Student: The target is a cupin domain-containing protein from Paracoccaceae, and the site mixes acidic, basic and aromatic side chains, many on loops. How can a nanobody satisfy such varied chemistry when burying a polar group means stripping away its water?

Target sequence: MTDPVHIPAGSPDLRRWNDRRHGRVRYRLLVDADFGPSRGLTQGTVEFAPGDRENRHRHPDHSETVHVLDGHGEAELPGRTLPLAPGDTVFVPAGTPHAWSAPEGAMRLLFTFPADRLGEVTYDFEEDG

Starting nanobody: QVQLVESGGGSVQAGGSLRLSCAASGSTRGIVTMGWFRQAPGKEREGVAALRIYRGTTYYANSVKGRFTVSLDNAKNTVYLQMNSLKPEDTALYYCAAQEFKIAHLLKEGDYKYWGQGTQVTVSA

Backbone model:
């Protein structure tokens, strides 16, 4: 057995996706096999400044949960746009196209994947939107 | 933040072999996908071969399958493209590309973030 790991708030490095495919967001990896003893759990936070967006994509091999830690934004799901508020949870089945955005305000999300590490989660940008 | 440098290009007669190298430096720890692309004069850039680092899965364009092999040396952060049975049609500028997440369509250039400057391969009849 491995020991429990405590990850203090703000301690993981803030990383940035800012590219044409992924969009513009900042994130921290909290639980990930690259940084700790995790197996089957990947968890991190993602931050949206006003106007930031994680562009439409799907994860063919993994479901995802997203919990709104604070702020407000939107989930773009098949057939609808869902407003997000603090305390909300969204379950995204594997293969479901989705996007996350904060068009007017800021938002911070907790994401979780049933994978060892984020690098094993597939992103598919088929441009269906 | 990530720099890719290709090497190993040159001139060779048809039927010959070359091995290209792509050395990655900088913040490479997040790179999980690497690929090779090529652009012949007057043509659009096309995917040739790709590799997913964690599982070692490889993918090839039909035009090079059976002749080209992509491989990885994790200790050196270097991806290789072994090109055998070269044809004049393989003449092109070859680019290495990389991405920080696992992409679904490994030969789609639009899904790659980092690019090298290219190395020329010329195959004479």
């Amino acid at each position: 057995m491995t020991d429990p790991v405590h990850i203090p708030a703000g301690s993981p490095d803030l990383r940035r996706w800012n590219d044409r495919r992924h969009g513009r967001v900042r994130y921290r990896l909290l639980v990930d096999a690259d940084f700790g003893p995790s197996r089957g759990l990947t968890q991190g936070t993602v931050e949206f400044a006003p106007g930031d967006r994680e562009n439409r994509h799907r994860h063919p091999d993994h479901s995802e949960t997203v919990h709104v830690l604070d702020g407000h934004g939107e989930a773009e799901l098949p057939g609808r746009t869902l407003p997000l508020a603090p305390g909300d949870t969204v379950f995204v089945p594997a293969g479901t196209p989705h996007a996350w955005s904060a068009p007017e305000g800021a938002m911070r999300l907790l994401f979780t994947f049933p994978a060892d590490r984020l690098g094993e989660v597939t992103y598919d940008f088929e441009e269906d939107g | 933040q990530v720099q890719l440098v290709e090497s190993g290009g040159g001139s060779v007669q048809a039927g010959g072999s070359l091995r290209l190298s792509c050395a990655a430096s900088g913040s490479t720890r997040g790179i999980v996908t690497m690929g090779w692309f090529r652009q012949a004069p007057g043509k659009e850039r096309e995917g040739v071969a790709a590799l997913r680092i964690y599982r070692g899965t490889t993918y090839y364009a039909n035009s090079v399958k059976g002749r080209f092999t992509v491989s990885l040396d994790n200790a050196k952060n270097t991806v290789y493209l072994q090109m055998n049975s070269l044809k004049p049609e393989d003449t092109a500028l070859y680019y290495c590309a990389a991405q920080e997440f696992k992409i679904a369509h490994l030969l789609k250039e639009g899904d790659y973030k980092y690019w090298g400057q290219g190395t020329q391969v010329t195959v004479s009849a």

Tutor: It needs to offer replacement partners. All structures and binding effects here are computed, not measured. Numbering runs sequentially along each chain, without an antibody scheme.

At the start, the binder's CDR3 pairs its backbone with target Y123 through K102 and A104. Binder F101 lies against target H22, Y123 and F125, while binder D111 and R55 form salt bridges with target R21 and E120, respectively. Every edit is in the binder, and each mutant is made from and compared with the best design so far.

Student: What does R29Q/R52K/G110L do?

Tutor: Predicted affinity decreases, and no reliable pose emerges. Binder R29 and R52 had little or no contact, but the G110 backbone hydrogen-bonded to target R21. Leucine may crowd that spot, though the three edits cannot be separated.

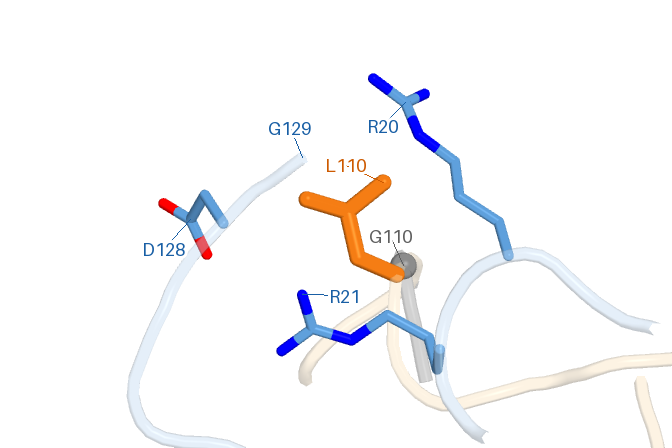
G110L is shown near target R20 and R21, with the old side chain gray, the new one orange and target residues blue. In every panel, a dashed line is a polar contact in that particular model; a bond that most other predictions lack is treated as absent in the text.

Student: And G30Y/K102N?

Tutor: This pair is predicted to improve binding and becomes the best design so far. Where glycine made no lasting contact, the CDR1 tyrosine rests on target R15 and F35, both good partners for a ring. Binder N102 gives up lysine's packing on target E120 and V121 but keeps the hydrogen bonds to T122 and the Y123 backbone.

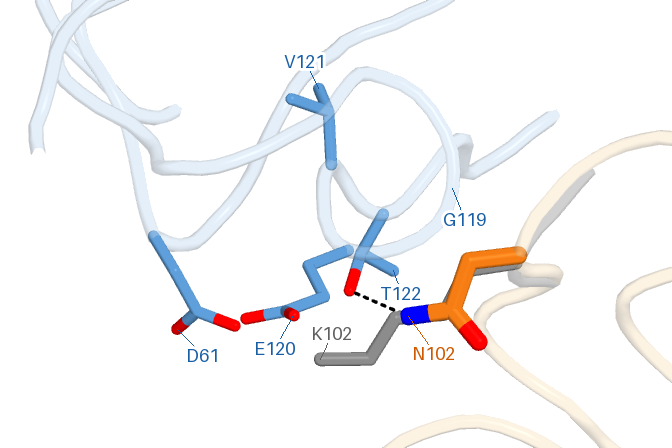
K102N is shown with target E120, V121 and T122.

Student: How does Y54D/N102L/K108L fare?

Tutor: It is expected to be a much weaker binder, with no dependable pose. Leucine at 102 cannot offer a side-chain hydrogen bond to target T122. Aspartate at 54 may be repelled by target D34 and E120, which the tyrosine touched. Binder K108 had no stable contact to lose.

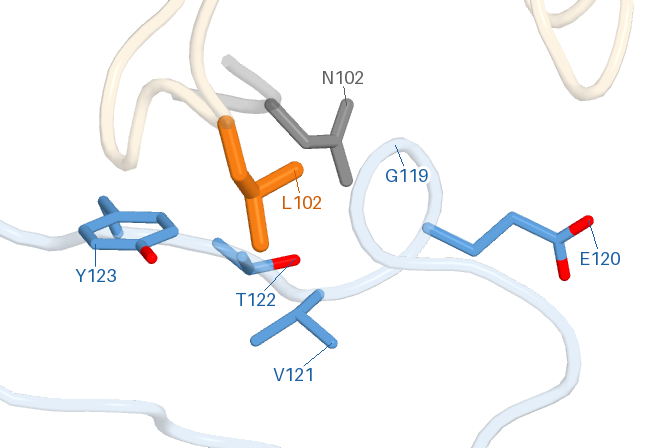
N102L is overlaid on the earlier pose beside target T122 and Y123.

Student: What about Y54S/K108R/K113R?

Tutor: Predicted affinity increases, so these edits are carried forward. Binder R108 forms a salt bridge with target E127 and a hydrogen bond to the F125 backbone, a double role that suits arginine's guanidinium group. That may outweigh S54 losing tyrosine's contacts, and R108 and R113 lying near target R21 and R16, respectively.

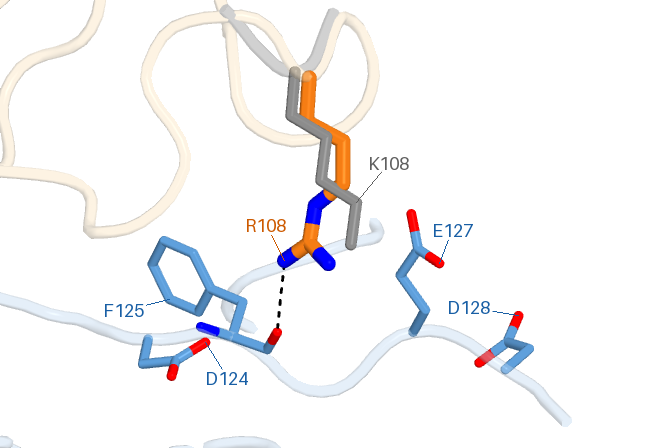
K108R is shown with target F125 and E127.

Student: What happens with Y30F/A104L/G110E?

Tutor: The modelled interface deteriorates sharply. The edited residues keep their contacts, and L104 even adds target T122. However, binder I103, H105 and R108 lose contacts with target F125, D124 and E127, respectively, suggesting that the larger side chains unsettle CDR3.

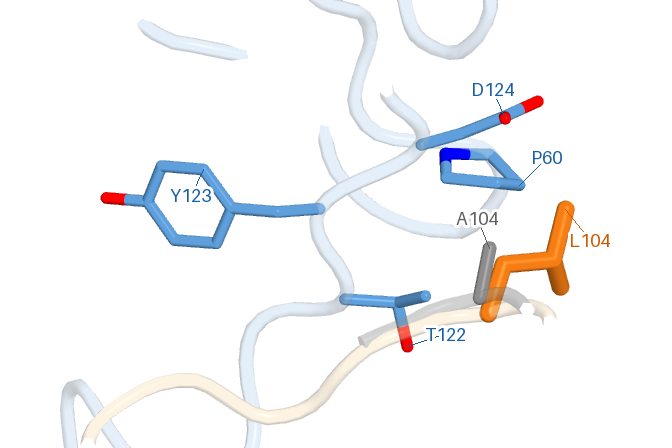
A104L is shown with target T122, Y123 and D124.

Student: And A104K/G110E?

Tutor: That is predicted to be harmful. Binder K104 gains a salt bridge with target D124 but sits near the like-charged R58, and E110 loses the backbone hydrogen bond to target R21. The same three CDR3 contacts disappear, and new CDR1 contacts apparently do not compensate.

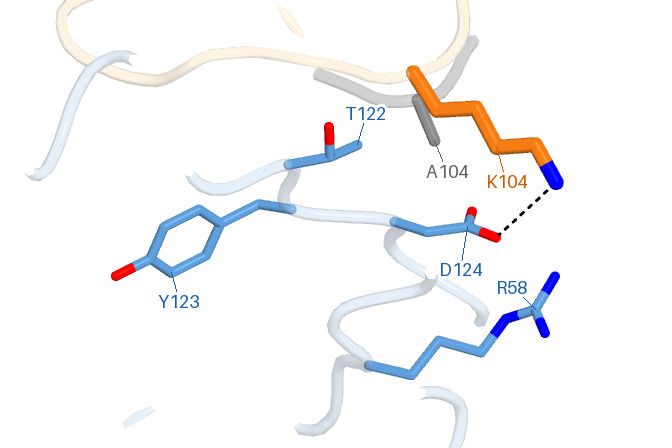
A104K is shown with target R58 and D124.

Student: What comes of R52N/E100D/F101R?

Tutor: Predicted affinity falls steeply, and the pose becomes uncertain. Binder F101 was nestled against target W17, H22 and Y123, where a charge may be costly to bury. The shorter D100 may also miss the salt bridge that glutamate made with target R15.

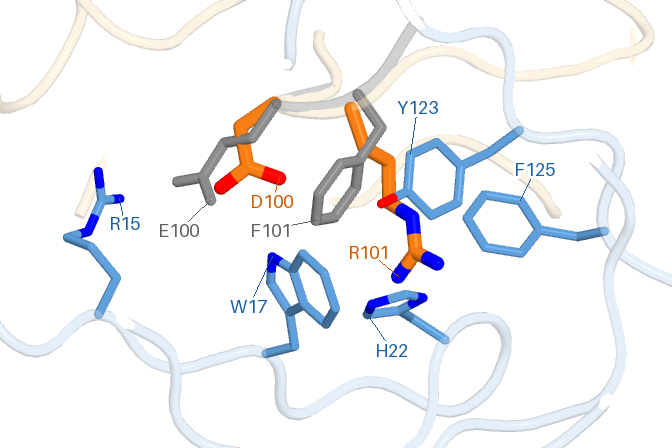
F101R/E100D is overlaid on the earlier pose near target R15, W17, H22 and Y123.

Student: How about R52S/R55Y/D111E?

Tutor: These edits are predicted to impair binding severely, leaving no trustworthy pose. The two CDR2 arginines had little or no contact, whereas binder D111 bridged to target R21 and touched F125. Glutamate keeps the charge, so its extra length may matter, or the cause may lie within CDR2.

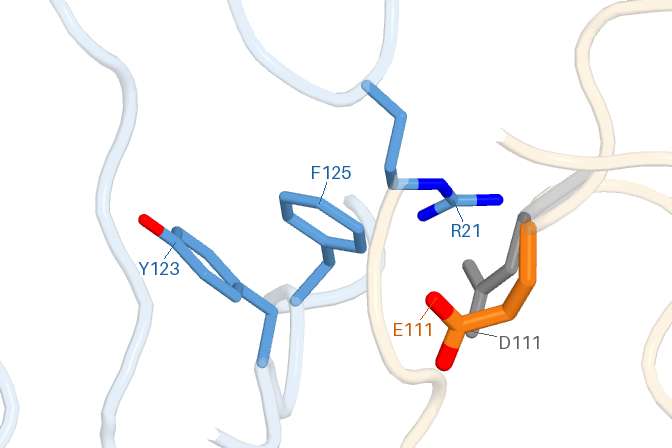
D111E is overlaid on the earlier pose beside target R21 and F125.

Student: And R52Q/F101R/N102W?

Tutor: A far weaker binder is expected, again without a settled pose. Arginine once more replaces the ring facing the target's aromatic cluster, and bulky tryptophan replaces the asparagine bonded to target T122. Either could disturb the neighbouring backbone pairing.

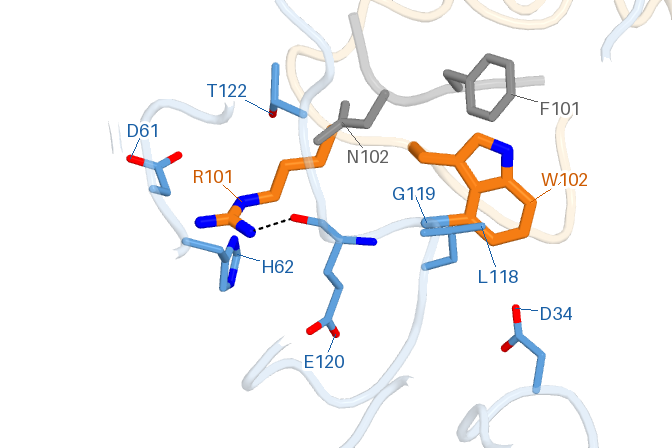
N102W/F101R is shown with target G119, E120 and T122.

Student: What does R29Y/Y30L/N102V do?

Tutor: Predicted affinity drops greatly, and the binder finds no convincing placement. The edits remove R29's salt bridge with target D13, the ring lying on target R15 and F35, and the amide bonded to target T122. Any of these losses could contribute.

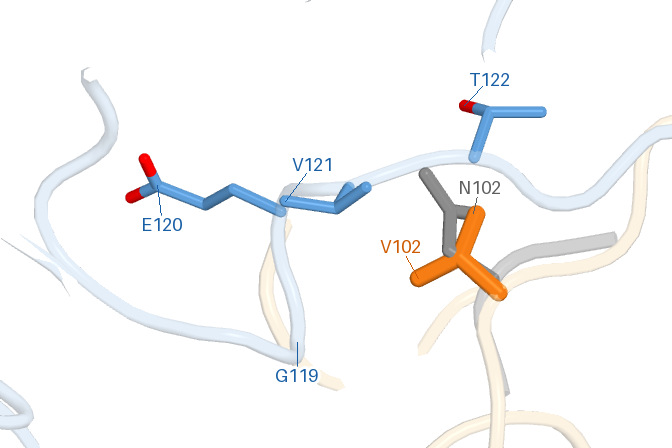
N102V is shown with target V121 and T122.

Student: And N102P/G110E?

Tutor: The pair is predicted to be very harmful, with no clear pose. Proline lacks both asparagine's polar side chain and a backbone NH, so it probably suits the pairing along target T122 and Y123 poorly. G110E also replaces the glycine bonded to target R21.

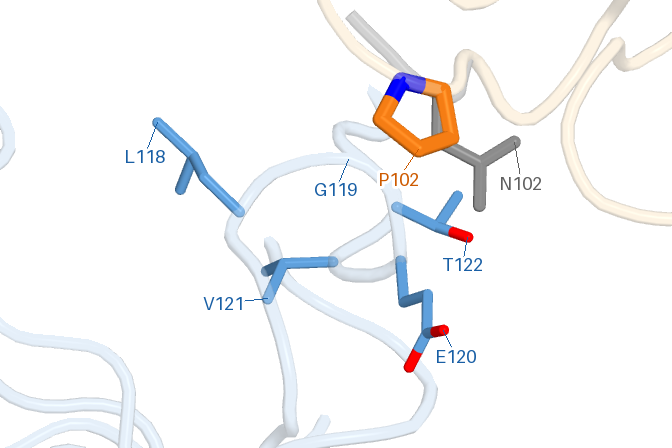
N102P is shown with target E120, V121 and T122.

Student: What about Y30F/F101T/R108I?

Tutor: This mutant is expected to bind much more weakly, and its pose is unresolved. Phenylalanine at 30 kept tyrosine's contacts earlier, which casts suspicion on the other edits. Threonine is probably too small to cover the target's aromatic cluster, and isoleucine cannot form a salt bridge with target E127.

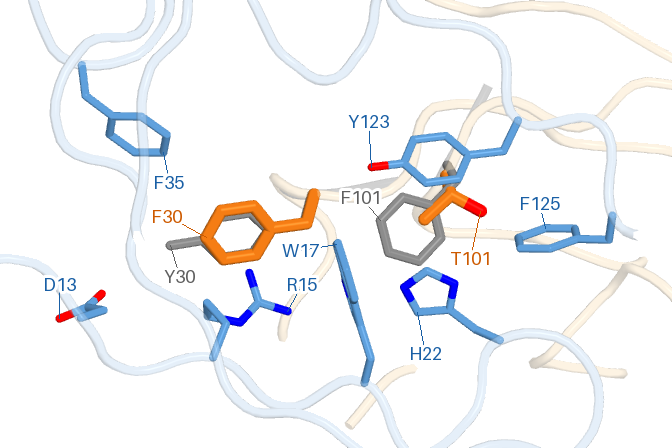
F101T/Y30F is overlaid on the earlier pose near target R15, W17, F35 and Y123.

Student: How does R52H/R55K/F101L fare?

Tutor: It is predicted to be helpful and becomes the best design so far. Binder L101 keeps target W17, H22 and Y123 and also reaches F125, so a ring appears unnecessary there. Binder V32 and N102 pick up target G119 and V121, respectively. H52 and K55 remain largely out of contact, so their contribution is unclear.

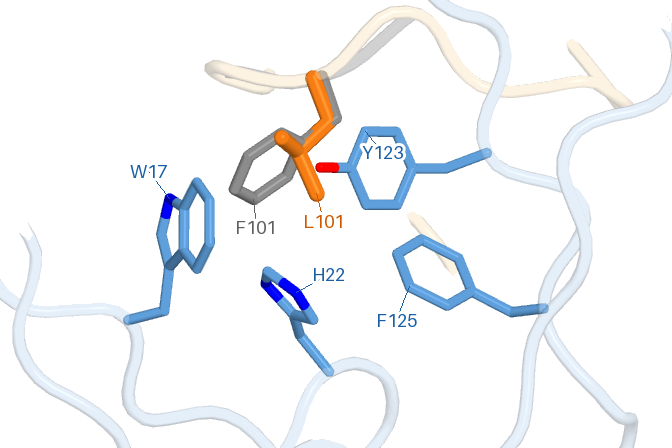
F101L is shown with target W17, H22, Y123 and F125.

Student: And V32L/S54T/D111N?

Tutor: The modelled interface deteriorates markedly. Binder L32 still touches target G119, and T54 gains a hydrogen bond to that residue's backbone. But neutral N111 trades the salt bridge with target R21 for a hydrogen bond, and both it and R108 lose their hold on target F125. Those losses plausibly dominate.

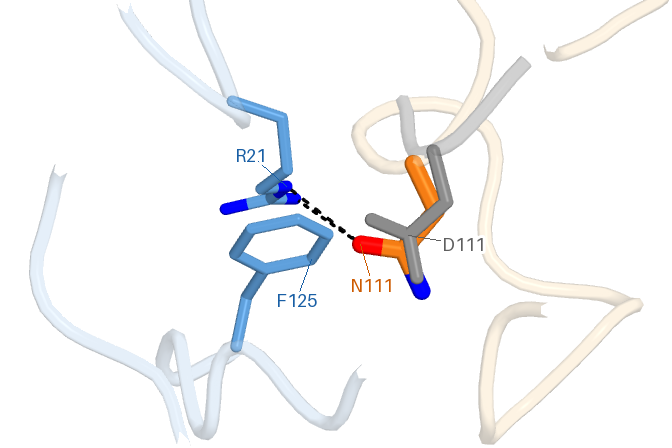
D111N is shown with target R21 and F125.

Student: What happens with V32T/S54T/A104L?

Tutor: Predicted affinity decreases substantially. Binder T32 only grazes target G119, T54 makes no lasting contact, and D111 leaves target F125. L104 again adds target T122 within a much poorer mutant, hinting that bulk here is unhelpful, though the contacts hardly explain so large a drop.

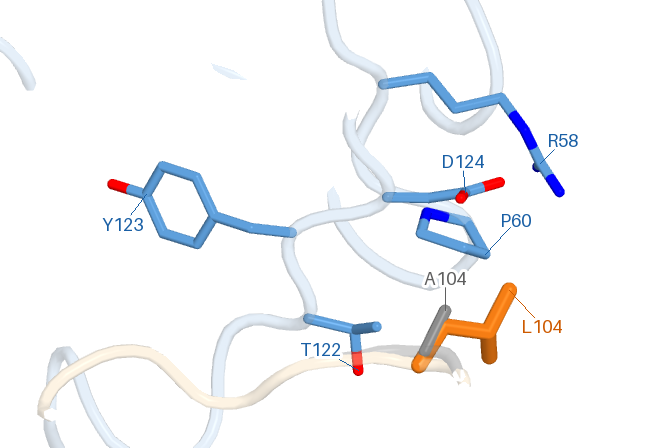
A104L is shown with target R58, T122 and D124.

Student: And S27N/G110D/D111N?

Tutor: These are predicted to impair binding. Position 27 only brushes target R15 either way. Binder D110 gains a salt bridge with target R20, but both the backbone bond from 110 and the salt bridge from 111 to target R21 vanish. Binder R108 also releases target F125 and E127, so moving the charge seems a poor trade.

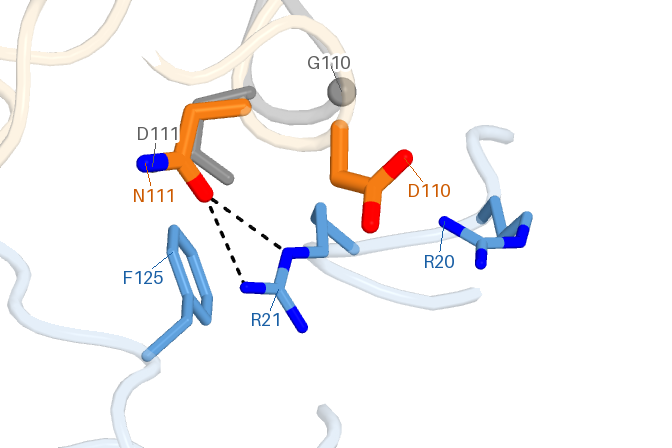
D111N/G110D is shown with target R20, R21 and F125.

Student: What does L101Q/A104R do?

Tutor: A much weaker binder is expected, with no credible pose. Glutamine is close to leucine in size but brings a polar amide to the target's aromatic cluster. Arginine adds bulk and charge where alanine sat against target D124. Either could be responsible.

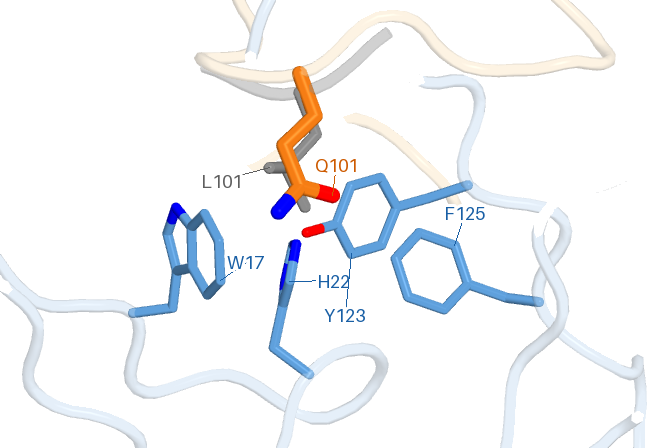
L101Q is shown with target W17, H22, Y123 and F125.

Student: How about R29M/Y30K/R108E?

Tutor: Predicted affinity decreases despite new salt bridges from binder K30 to target D34 and from E108 to target R21. CDR1 loses its packing on target R15 and F35, position 108 loses target F125 and E127, and binder E100 parts from target R15. The new charge pairs seem not to repay that.

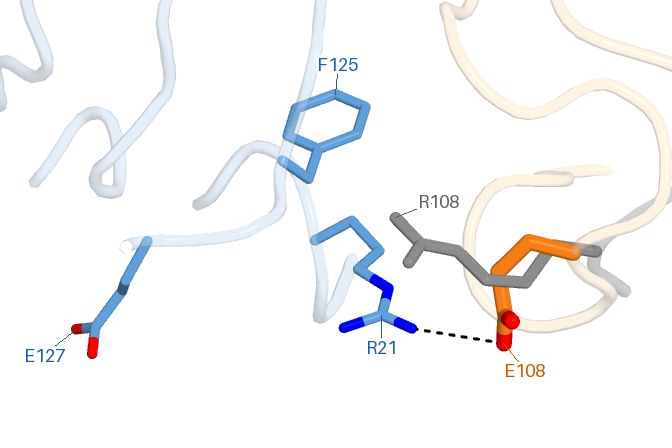
R108E is shown with target R21, F125 and E127.

Student: Which design comes out best overall?

Tutor: The one carrying G30Y/R52H/Y54S/R55K/F101L/K102N/K108R/K113R. Its predicted binding is far better than the starting design's, although confidence in the modelled interface is only moderate.

Final sequence: QVQLVESGGGSVQAGGSLRLSCAASGSTRYIVTMGWFRQAPGKEREGVAALHISKGTTYYANSVKGRFTVSLDNAKNTVYLQMNSLKPEDTALYYCAAQELNIAHLLREGDYRYWGQGTQVTVSA

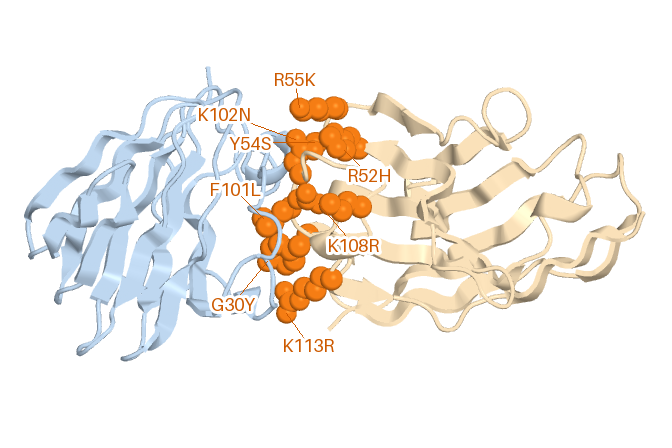
The final complex is shown with the target pale blue, the binder pale orange and side chains that differ from the start as orange spheres.

Student: So what does this target want from a binder?

Tutor: The predictions favor a CDR3 that pairs its backbone with target Y123, using asparagine at 102 to hydrogen-bond to target T122 and a small alanine at 104. They favor a sizeable hydrophobic residue at 101, such as leucine, against target W17, H22, Y123 and F125. Around that core, binder R108 pairs with target E127, H105 with D124, and E100 with R15, while binder G110 and D111 hold target R21. In CDR1, tyrosine at 30 covers target R15 and F35.

The predictions disfavor polar or charged residues at 101, hydrophobic residues or proline at 102, larger side chains at 104 or 110, neutralizing 111, and new salt bridges gained at the cost of existing contacts. Because every mutant combines edits, these preferences remain inferences.